User: The target is the bacterial UPF0235 protein azo3464: MADWVREAADGSLTLTLHIQPGARQTGFAGLHGEAMKIRLAAPPVDGKANAALCAFLADFCEVPKSAVTLVSGETSRAKRVRVETKTPGLAGRLRALG

The starting binder is a nanobody, numbered sequentially rather than by an antibody scheme: EVQLQASGGGLVQAGGSLRLSCAASGRIFSFFTMAWFRQAPGKEREFVTAINRYGDGTSYTDSVKGRFTISRDNAKNTVYLEMNSLKPEDTAVYYCATRLGIGPVDDLREDDFLYWGQGTQVTVSS

This is the structural model for those sequences.
């Protein structure tokens, strides 16, 4: 099965995402292949969409914005994002979305 | 996968009150905007009310303002709809739904919501 949430040995999470900017509302939209689809209420302008994505994930995961880093896909809809967290069970809660 | 279970419907006389409950699966409830929609026989499903993840932002369709109150208990993964001063036109199947997102609860539409409960029947007799 697709596993869009990967746990690293240091406890950080790597999320495999498919991004749809220009949406009316921001939120998770279910699995899209091996990725989790996220709609963003942000213009399809690279810097703004990426910033909105990281802000959304930081708020959702209840971590500082600095704990959320775009790892790959800066100019692509297919993105990977790292979340630095000490929250137990966060990976399982994220996986429950898809 | 998110699962929602609506309950608390029933038959009530006009002017009466009911309390609906919507229980959400797991501990992901606190991350979601929750809403109630309703569908009367032969009508399209319509928005009734929504509440943000924190419980401090709410919206209501005009026909229920002052009569209905949405609330949430994140510790119990449950959203409530207190319905007072019920009218025959409130008769419908009431559905709870969730958007897997956060933010303001104004201008929400049916297609903003990904997961839906089965619904609970409310019947208001005159």
């Amino acid at each position: 099965m697709a596993d869009w949430v990967r746990e690293a040995a240091d406890g950080s999470l790597t999320l495999t995402l498919h991004i749809q900017p220009g949406a009316r509302q921001t939120g998770f939209a279910g699995l899209h292949g091996e990725a989790m689809k996220i709609r963003l209420a942000a213009p399809p302008v690279d810097g703004k969409a990426n910033a909105a994505l990281c802000a959304f994930l930081a708020d959702f995961c209840e971590v500082p914005k600095s704990a959320v880093t775009l790892v790959s896909g800066e100019t692509s809809r297919a993105k990977r994002v790292r979340v630095e967290t000490k929250t137990p069970g966060l990976a399982g809660r994220l996986r429950a979305l898809g | 996968e998110v699962q929602l279970q609506a309950s608390g419907g029933g038959l009530v006389q006009a002017g009466g009150s009911l309390r609906l409950s919507c229980a959400a699966s797991g501990r992901i409830f606190s991350f979601f905007t929750m809403a109630w929609f309703r569908q009367a026989p032969g009508k399209e499903r319509e928005f009734v009310t929504a509440i943000n993840r924190y419980g401090d932002g709410t919206s209501y369709t005009d026909s229920v303002k002052g009569r209905f109150t949405i609330s949430r208990d994140n510790a119990k993964n449950t959203v409530y709809l207190e319905m007072n001063s019920l009218k025959p036109e409130d008769t419908a199947v009431y559905y709870c739904a969730t958007r897997l997102g956060i933010g303001p609860v104004d201008d929400l539409r049916e297609d903003d919501f990904l997961y839906w409960g089965q619904g609970t029947q409310v019947t208001v007799s005159s």

Which site are we considering?

Expert: The target surface spanning loop residues Arg24 to Thr26, strand residues Gly27 to Ala29 and Arg39, and helical Phe56, Asp59, Phe60, Arg93, Ala96 and Leu97. All structures and outcomes here are computed, with no experimental confirmation.

User: The starting binder has no reliable placement, so its contacts are unknown. How does L114K, in CDR3, alter the interaction?

Expert: The predicted interaction is diminished. The mutant is also unplaced, leaving no contacts to explain why. The start remains the baseline.

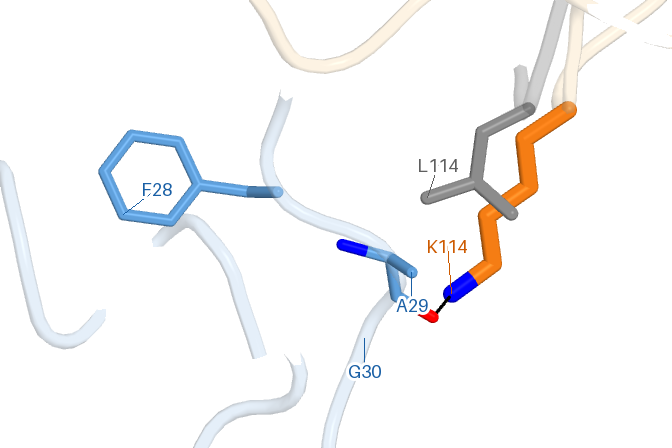
L114K near target Phe28, Ala29 and Gly30, with the old side chain gray, the new orange and target residues blue. Dashes in these pictures mark polar contacts in a single prediction; some don't hold up in repeat predictions, and the text doesn't count them.

User: Is D111E, also in CDR3, an improvement?

Expert: No, it is predicted to be roughly equal. The acid lengthens, placement stays uncertain, and the baseline stands.

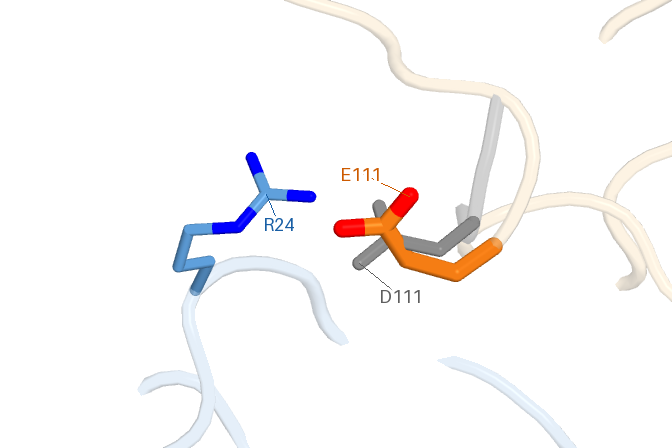
D111E near target Arg24.

User: Predict the consequence of R99I, in the same loop.

Expert: Probably much stronger engagement, making this the baseline. The binder now settles, with Ile99 against target Gln25. Removing a long, positive side chain may suit a site bearing Arg24 and Arg39.

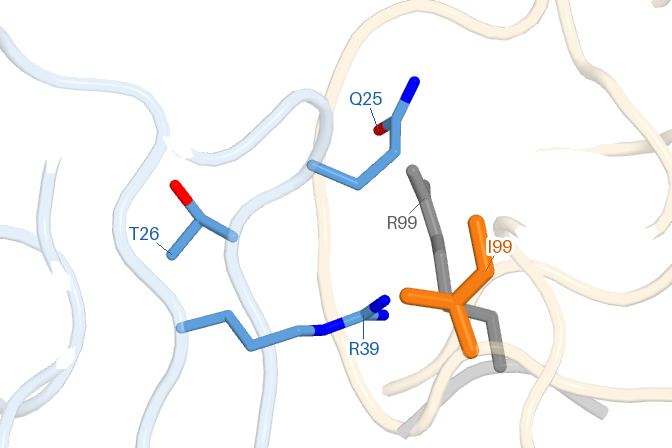
R99I with target Gln25, Thr26 and Arg39.

User: Binder Asp112 touches target Gln25, salt-bridges Arg24 and hydrogen-bonds to Arg39 through backbone. Does D112P help or harm?

Expert: It helps in the prediction and is kept. Pro112 has no lasting contact, but binder Asp111 gains a salt bridge to Arg39, Gly103 bonds to Gln25 and Phe113 meets Ala29, while some other contacts vanish. Proline may favor a different loop arrangement.

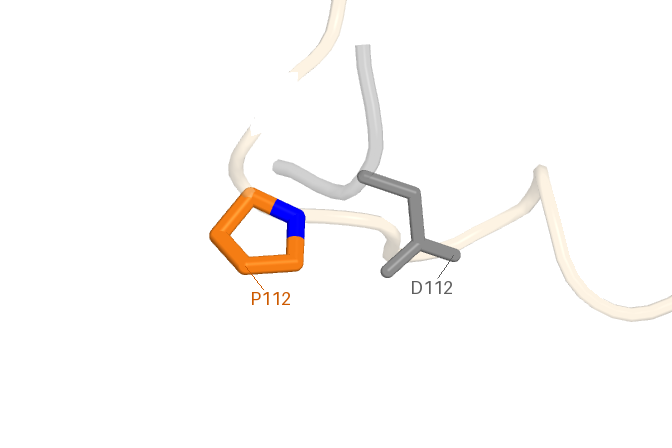
D112P, with the old binder laid onto the new pose and no target residue close enough to draw.

User: Binder Pro104 makes a backbone hydrogen bond to target Gln25. Does P104K disrupt association?

Expert: Yes, predicted association is severely disrupted, so Pro104 stays. The bond survives, so contacts don't explain the loss; proline's rigidity may matter.

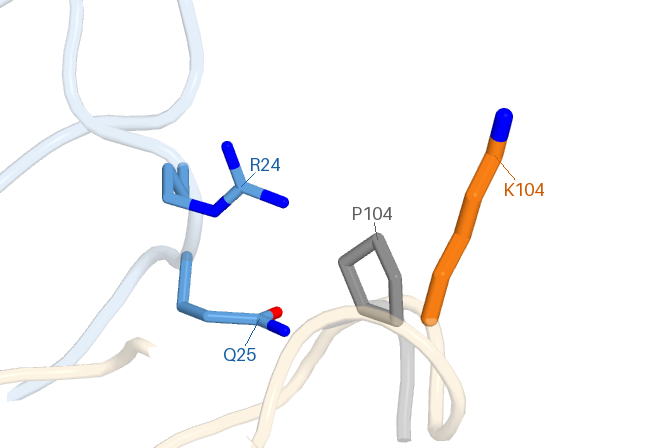
P104K with target Arg24 and Gln25.

User: Binder Ile99 rests against target Gln25, and Tyr115 grazes Gly30. What does I99T+Y115Q do to the interaction?

Expert: It is greatly diminished in the model, and the pair is dropped. The binder loses its defined placement, and this mutant alone cannot say which change is responsible.

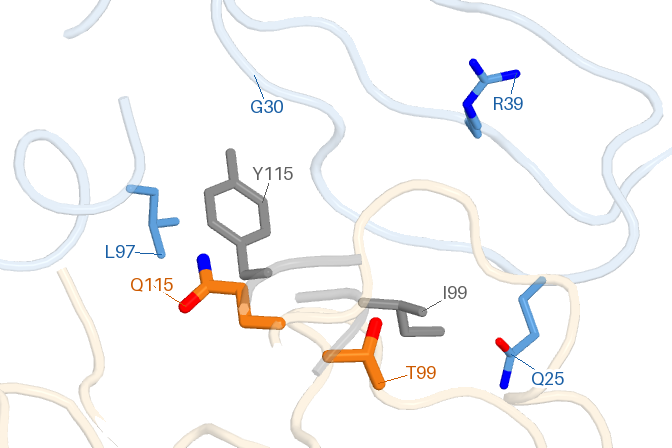
I99T+Y115Q with target Gln25, Gly30, Arg39 and Leu97.

User: Leu108 in CDR3 just brushes target Gln25. Does L108Y improve on the baseline?

Expert: No, it is a predicted step backward, so leucine stays. Tyrosine lies more fully against Gln25, but added contact need not mean a better fit.

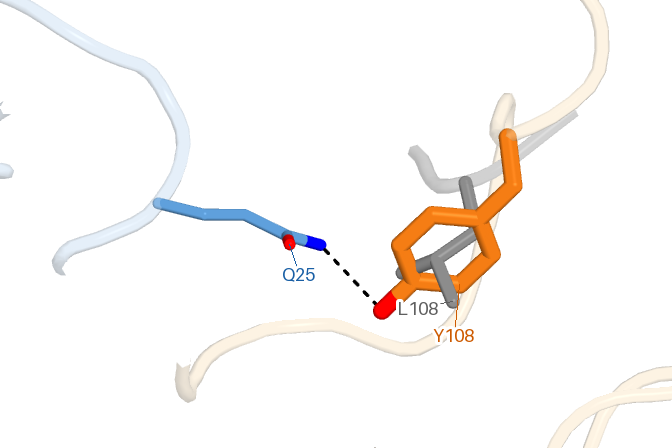
L108Y with target Gln25.

User: What follows from Y115Q alone, replacing that tyrosine by target Gly30?

Expert: Probably no change in engagement, and the baseline holds. Gln115 makes no lasting contact. This points to I99T as the main liability in the earlier pair, in that background.

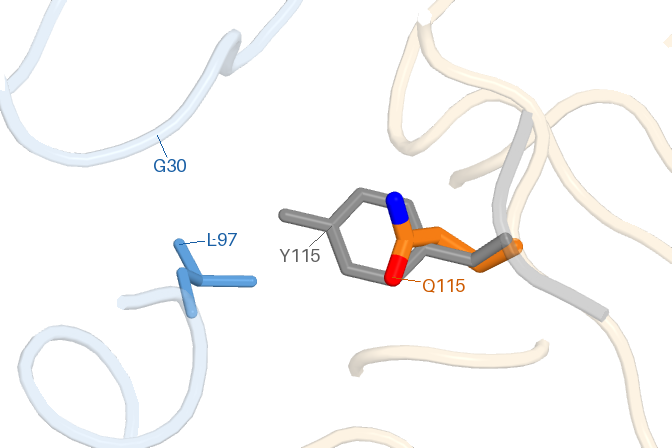
Y115Q with target Gly30 and Leu97.

User: Binder Ile99 touches target Gln25 and Asp111 pairs with Arg39, while Pro112 and Leu114 lack steady partners. Does I99T+D111E+P112D+L114K help or harm?

Expert: It is predicted to help and becomes the baseline. Thr99 hydrogen-bonds to target Gln25, as does binder Thr33, and makes a backbone bond to Arg39. Glu111 and Asp112 both salt-bridge Arg24. Lys114 lies against Ala29 and Arg39, despite the like charge. No change earns sole credit, but the earlier setbacks with I99T and L114K suggest that context matters.

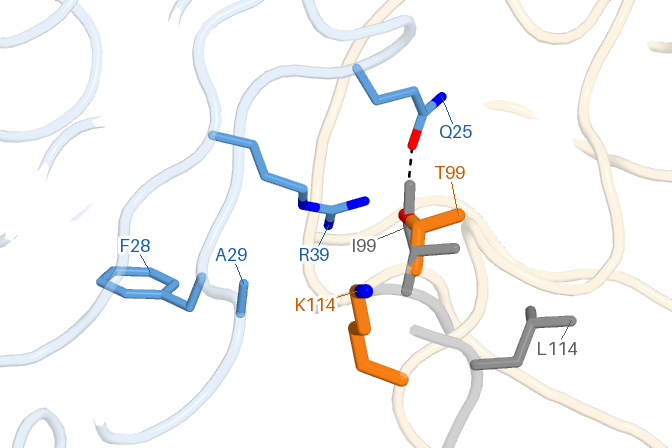
I99T and L114K with target Gln25, Phe28, Ala29 and Arg39.

User: Binder Ile102 pairs backbones with target Thr26 and touches Phe56; Asp112 holds Arg24 and Arg39. Is I102R+D112S disruptive?

Expert: Yes, severely in the prediction, and it is discarded. Placement becomes unreliable. Putting charge into a hydrophobic contact and removing a salt bridge could each contribute.

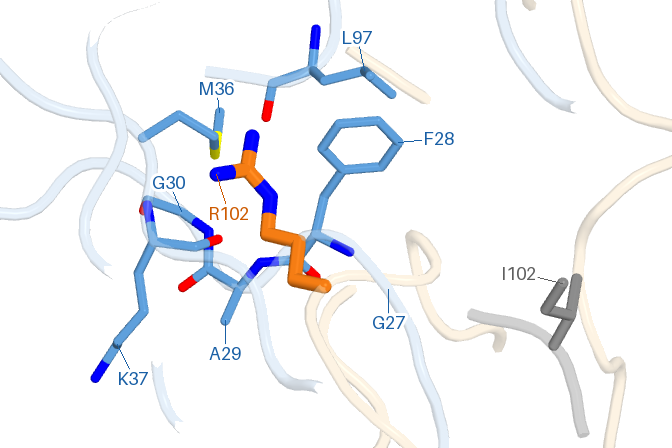
I102R laid onto the earlier design's pose, with target residues including Phe28, Ala29 and Leu97.

User: Phe31 in CDR1 contacts target Phe56, Asp59 and Phe60, and Arg53 in CDR2 salt-bridges Asp59. Binder Arg109 adjoins Arg24, and Lys114 adjoins Ala29 and Arg39. How does F31Y+R53L+R109A+K114H alter the interaction?

Expert: The modelled interaction is greatly diminished, so the baseline stays. No dependable pose remains. Losing the Asp59 salt bridge is a plausible cause, but it isn't isolated.

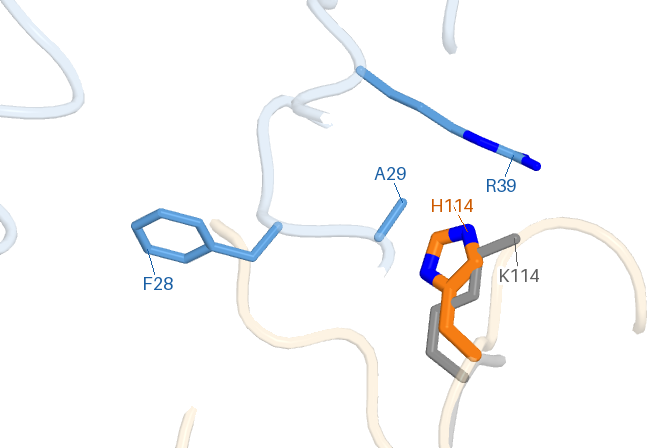
K114H with target Phe28, Ala29 and Arg39.

User: Binder Leu100 pairs backbones with target Phe28 and rests against it, Tyr115 skims Ala96 and Leu97, and Phe31 and Lys114 sit as before. Is F31Y+L100F+K114R+Y115R an improvement?

Expert: No, it is predicted to be roughly equal and isn't kept. Tyr31 retains the ring's contacts and hydrogen-bonds to Asp59, while Phe100 keeps the backbone pairing and reaches Leu97. Arg114 still touches Ala29, and Arg115 stays peripheral. These changes seem tolerated, though their effects could cancel.

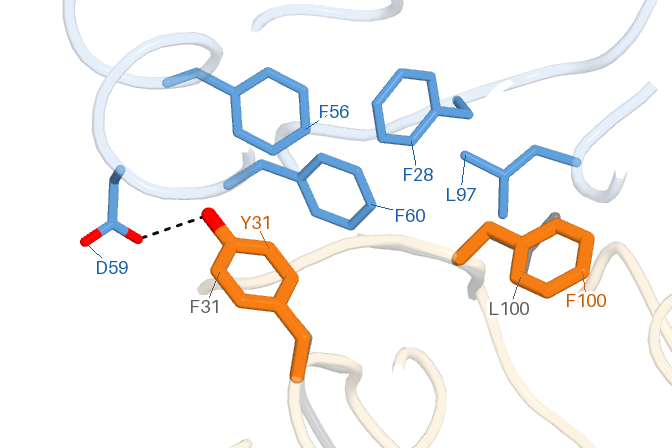
L100F and F31Y with target Phe28, Phe56, Asp59, Phe60 and Leu97.

User: Predict the consequence of F31L, replacing the ring against target Phe56, Asp59 and Phe60.

Expert: Probably much weaker engagement, so Phe31 stays. Leucine makes no lasting contact, and binder Ile28 and Leu100 lose their packing against target Arg93 and Phe28. This patch seems to need a broad aromatic face.

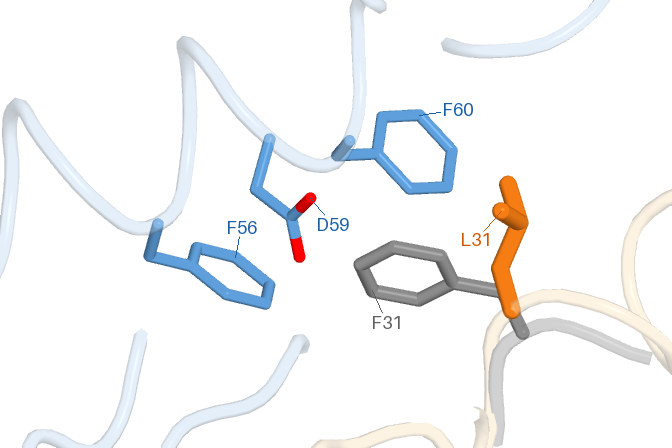
F31L with target Phe56, Asp59 and Phe60.

User: Asp106 in CDR3 has no steady partner, and Tyr115 skims target Ala96 and Leu97. Does D106G+Y115L help or harm?

Expert: It helps, by prediction, and becomes the baseline. Neither new residue holds the target, so contacts don't explain the gain.

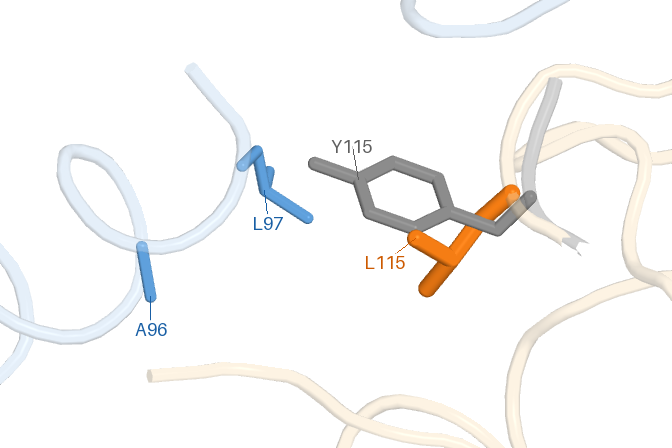
Y115L with target Ala96 and Leu97.

User: Binder Ile102 still meets target Thr26 and Phe56. Does I102W disrupt association?

Expert: Yes, the predicted disruption is large, and isoleucine stays. Tryptophan keeps those contacts and reaches Asp59, but binder Phe31 loses Phe56 and Asp59, and Thr33 loses its bond to Gln25. The bulky ring probably crowds Phe31 aside.

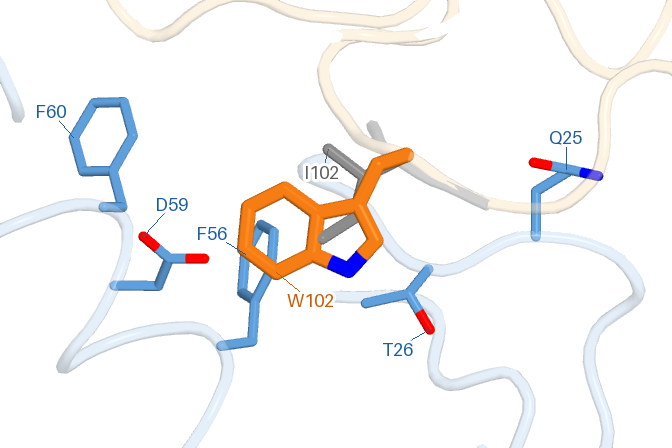
I102W with target Gln25, Thr26, Phe56, Asp59 and Phe60.

User: Binder Thr33 and Pro104 bond to target Gln25, Ile102 meets Thr26 and Phe56, and Lys114 touches Ala29 and Arg39. How does T33A+I102G+P104F+K114L alter the interaction?

Expert: It is predicted to be greatly diminished, and the baseline stands. Ala33 loses contact, Gly102 and Phe104 only graze the target, and Leu114 retains its neighbors. Binder Phe31 shifts toward target Glu62, and Thr99 loses its bond to Gln25. Dismantling that hydrogen-bond network is a likely cause, though no change is isolated.

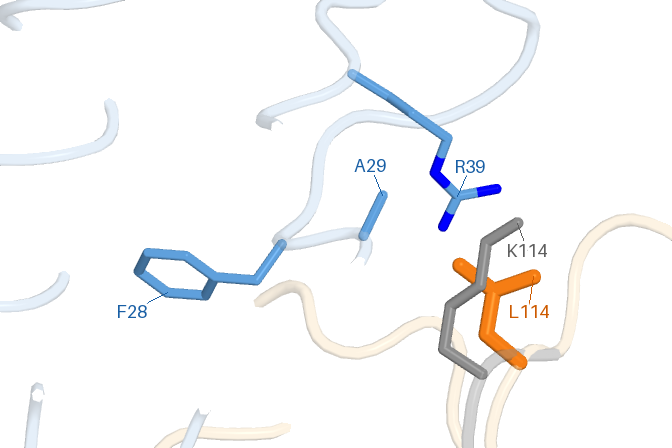
K114L with target Phe28, Ala29 and Arg39.

User: Which design is best overall, and what does this target want?

Expert: The best, predicted to bind far better than the start, carries R99T+D106G+D111E+L114K+Y115L: EVQLQASGGGLVQAGGSLRLSCAASGRIFSFFTMAWFRQAPGKEREFVTAINRYGDGTSYTDSVKGRFTISRDNAKNTVYLEMNSLKPEDTAVYYCATTLGIGPVGDLREEDFKLWGQGTQVTVSS

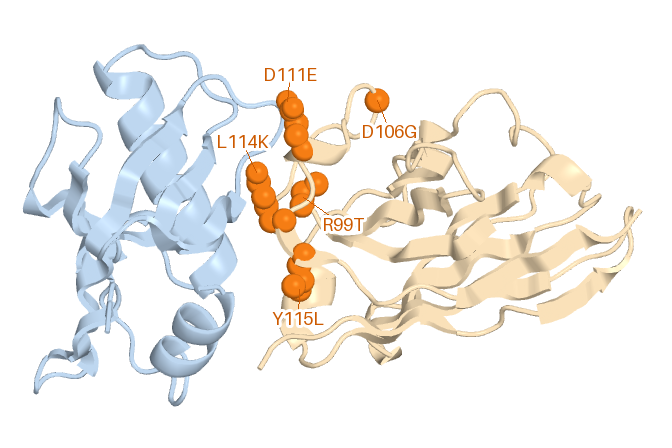
The final complex, target pale blue and binder pale orange, with side chains that differ from the start as orange spheres.

The predictions favor an aromatic at binder position 31 against target Phe56 and Phe60, flanked by hydrophobic Ile28 and Phe32, with Arg53 pairing with Asp59. In CDR3, they favor hydrophobic residues at 100 and 102, whose backbones pair with target Phe28 and Thr26, and proline at 104. In the best design, threonines at 33 and 99 hydrogen-bond to target Gln25, and acids at 111 and 112 meet Arg24, though these are supported only in combination.

The predictions argue against arginine at 99, leucine at 31, tryptophan at 102, lysine at 104 and tyrosine at 108, and against adding contacts at the expense of Phe31 or the bonds to target Gln25.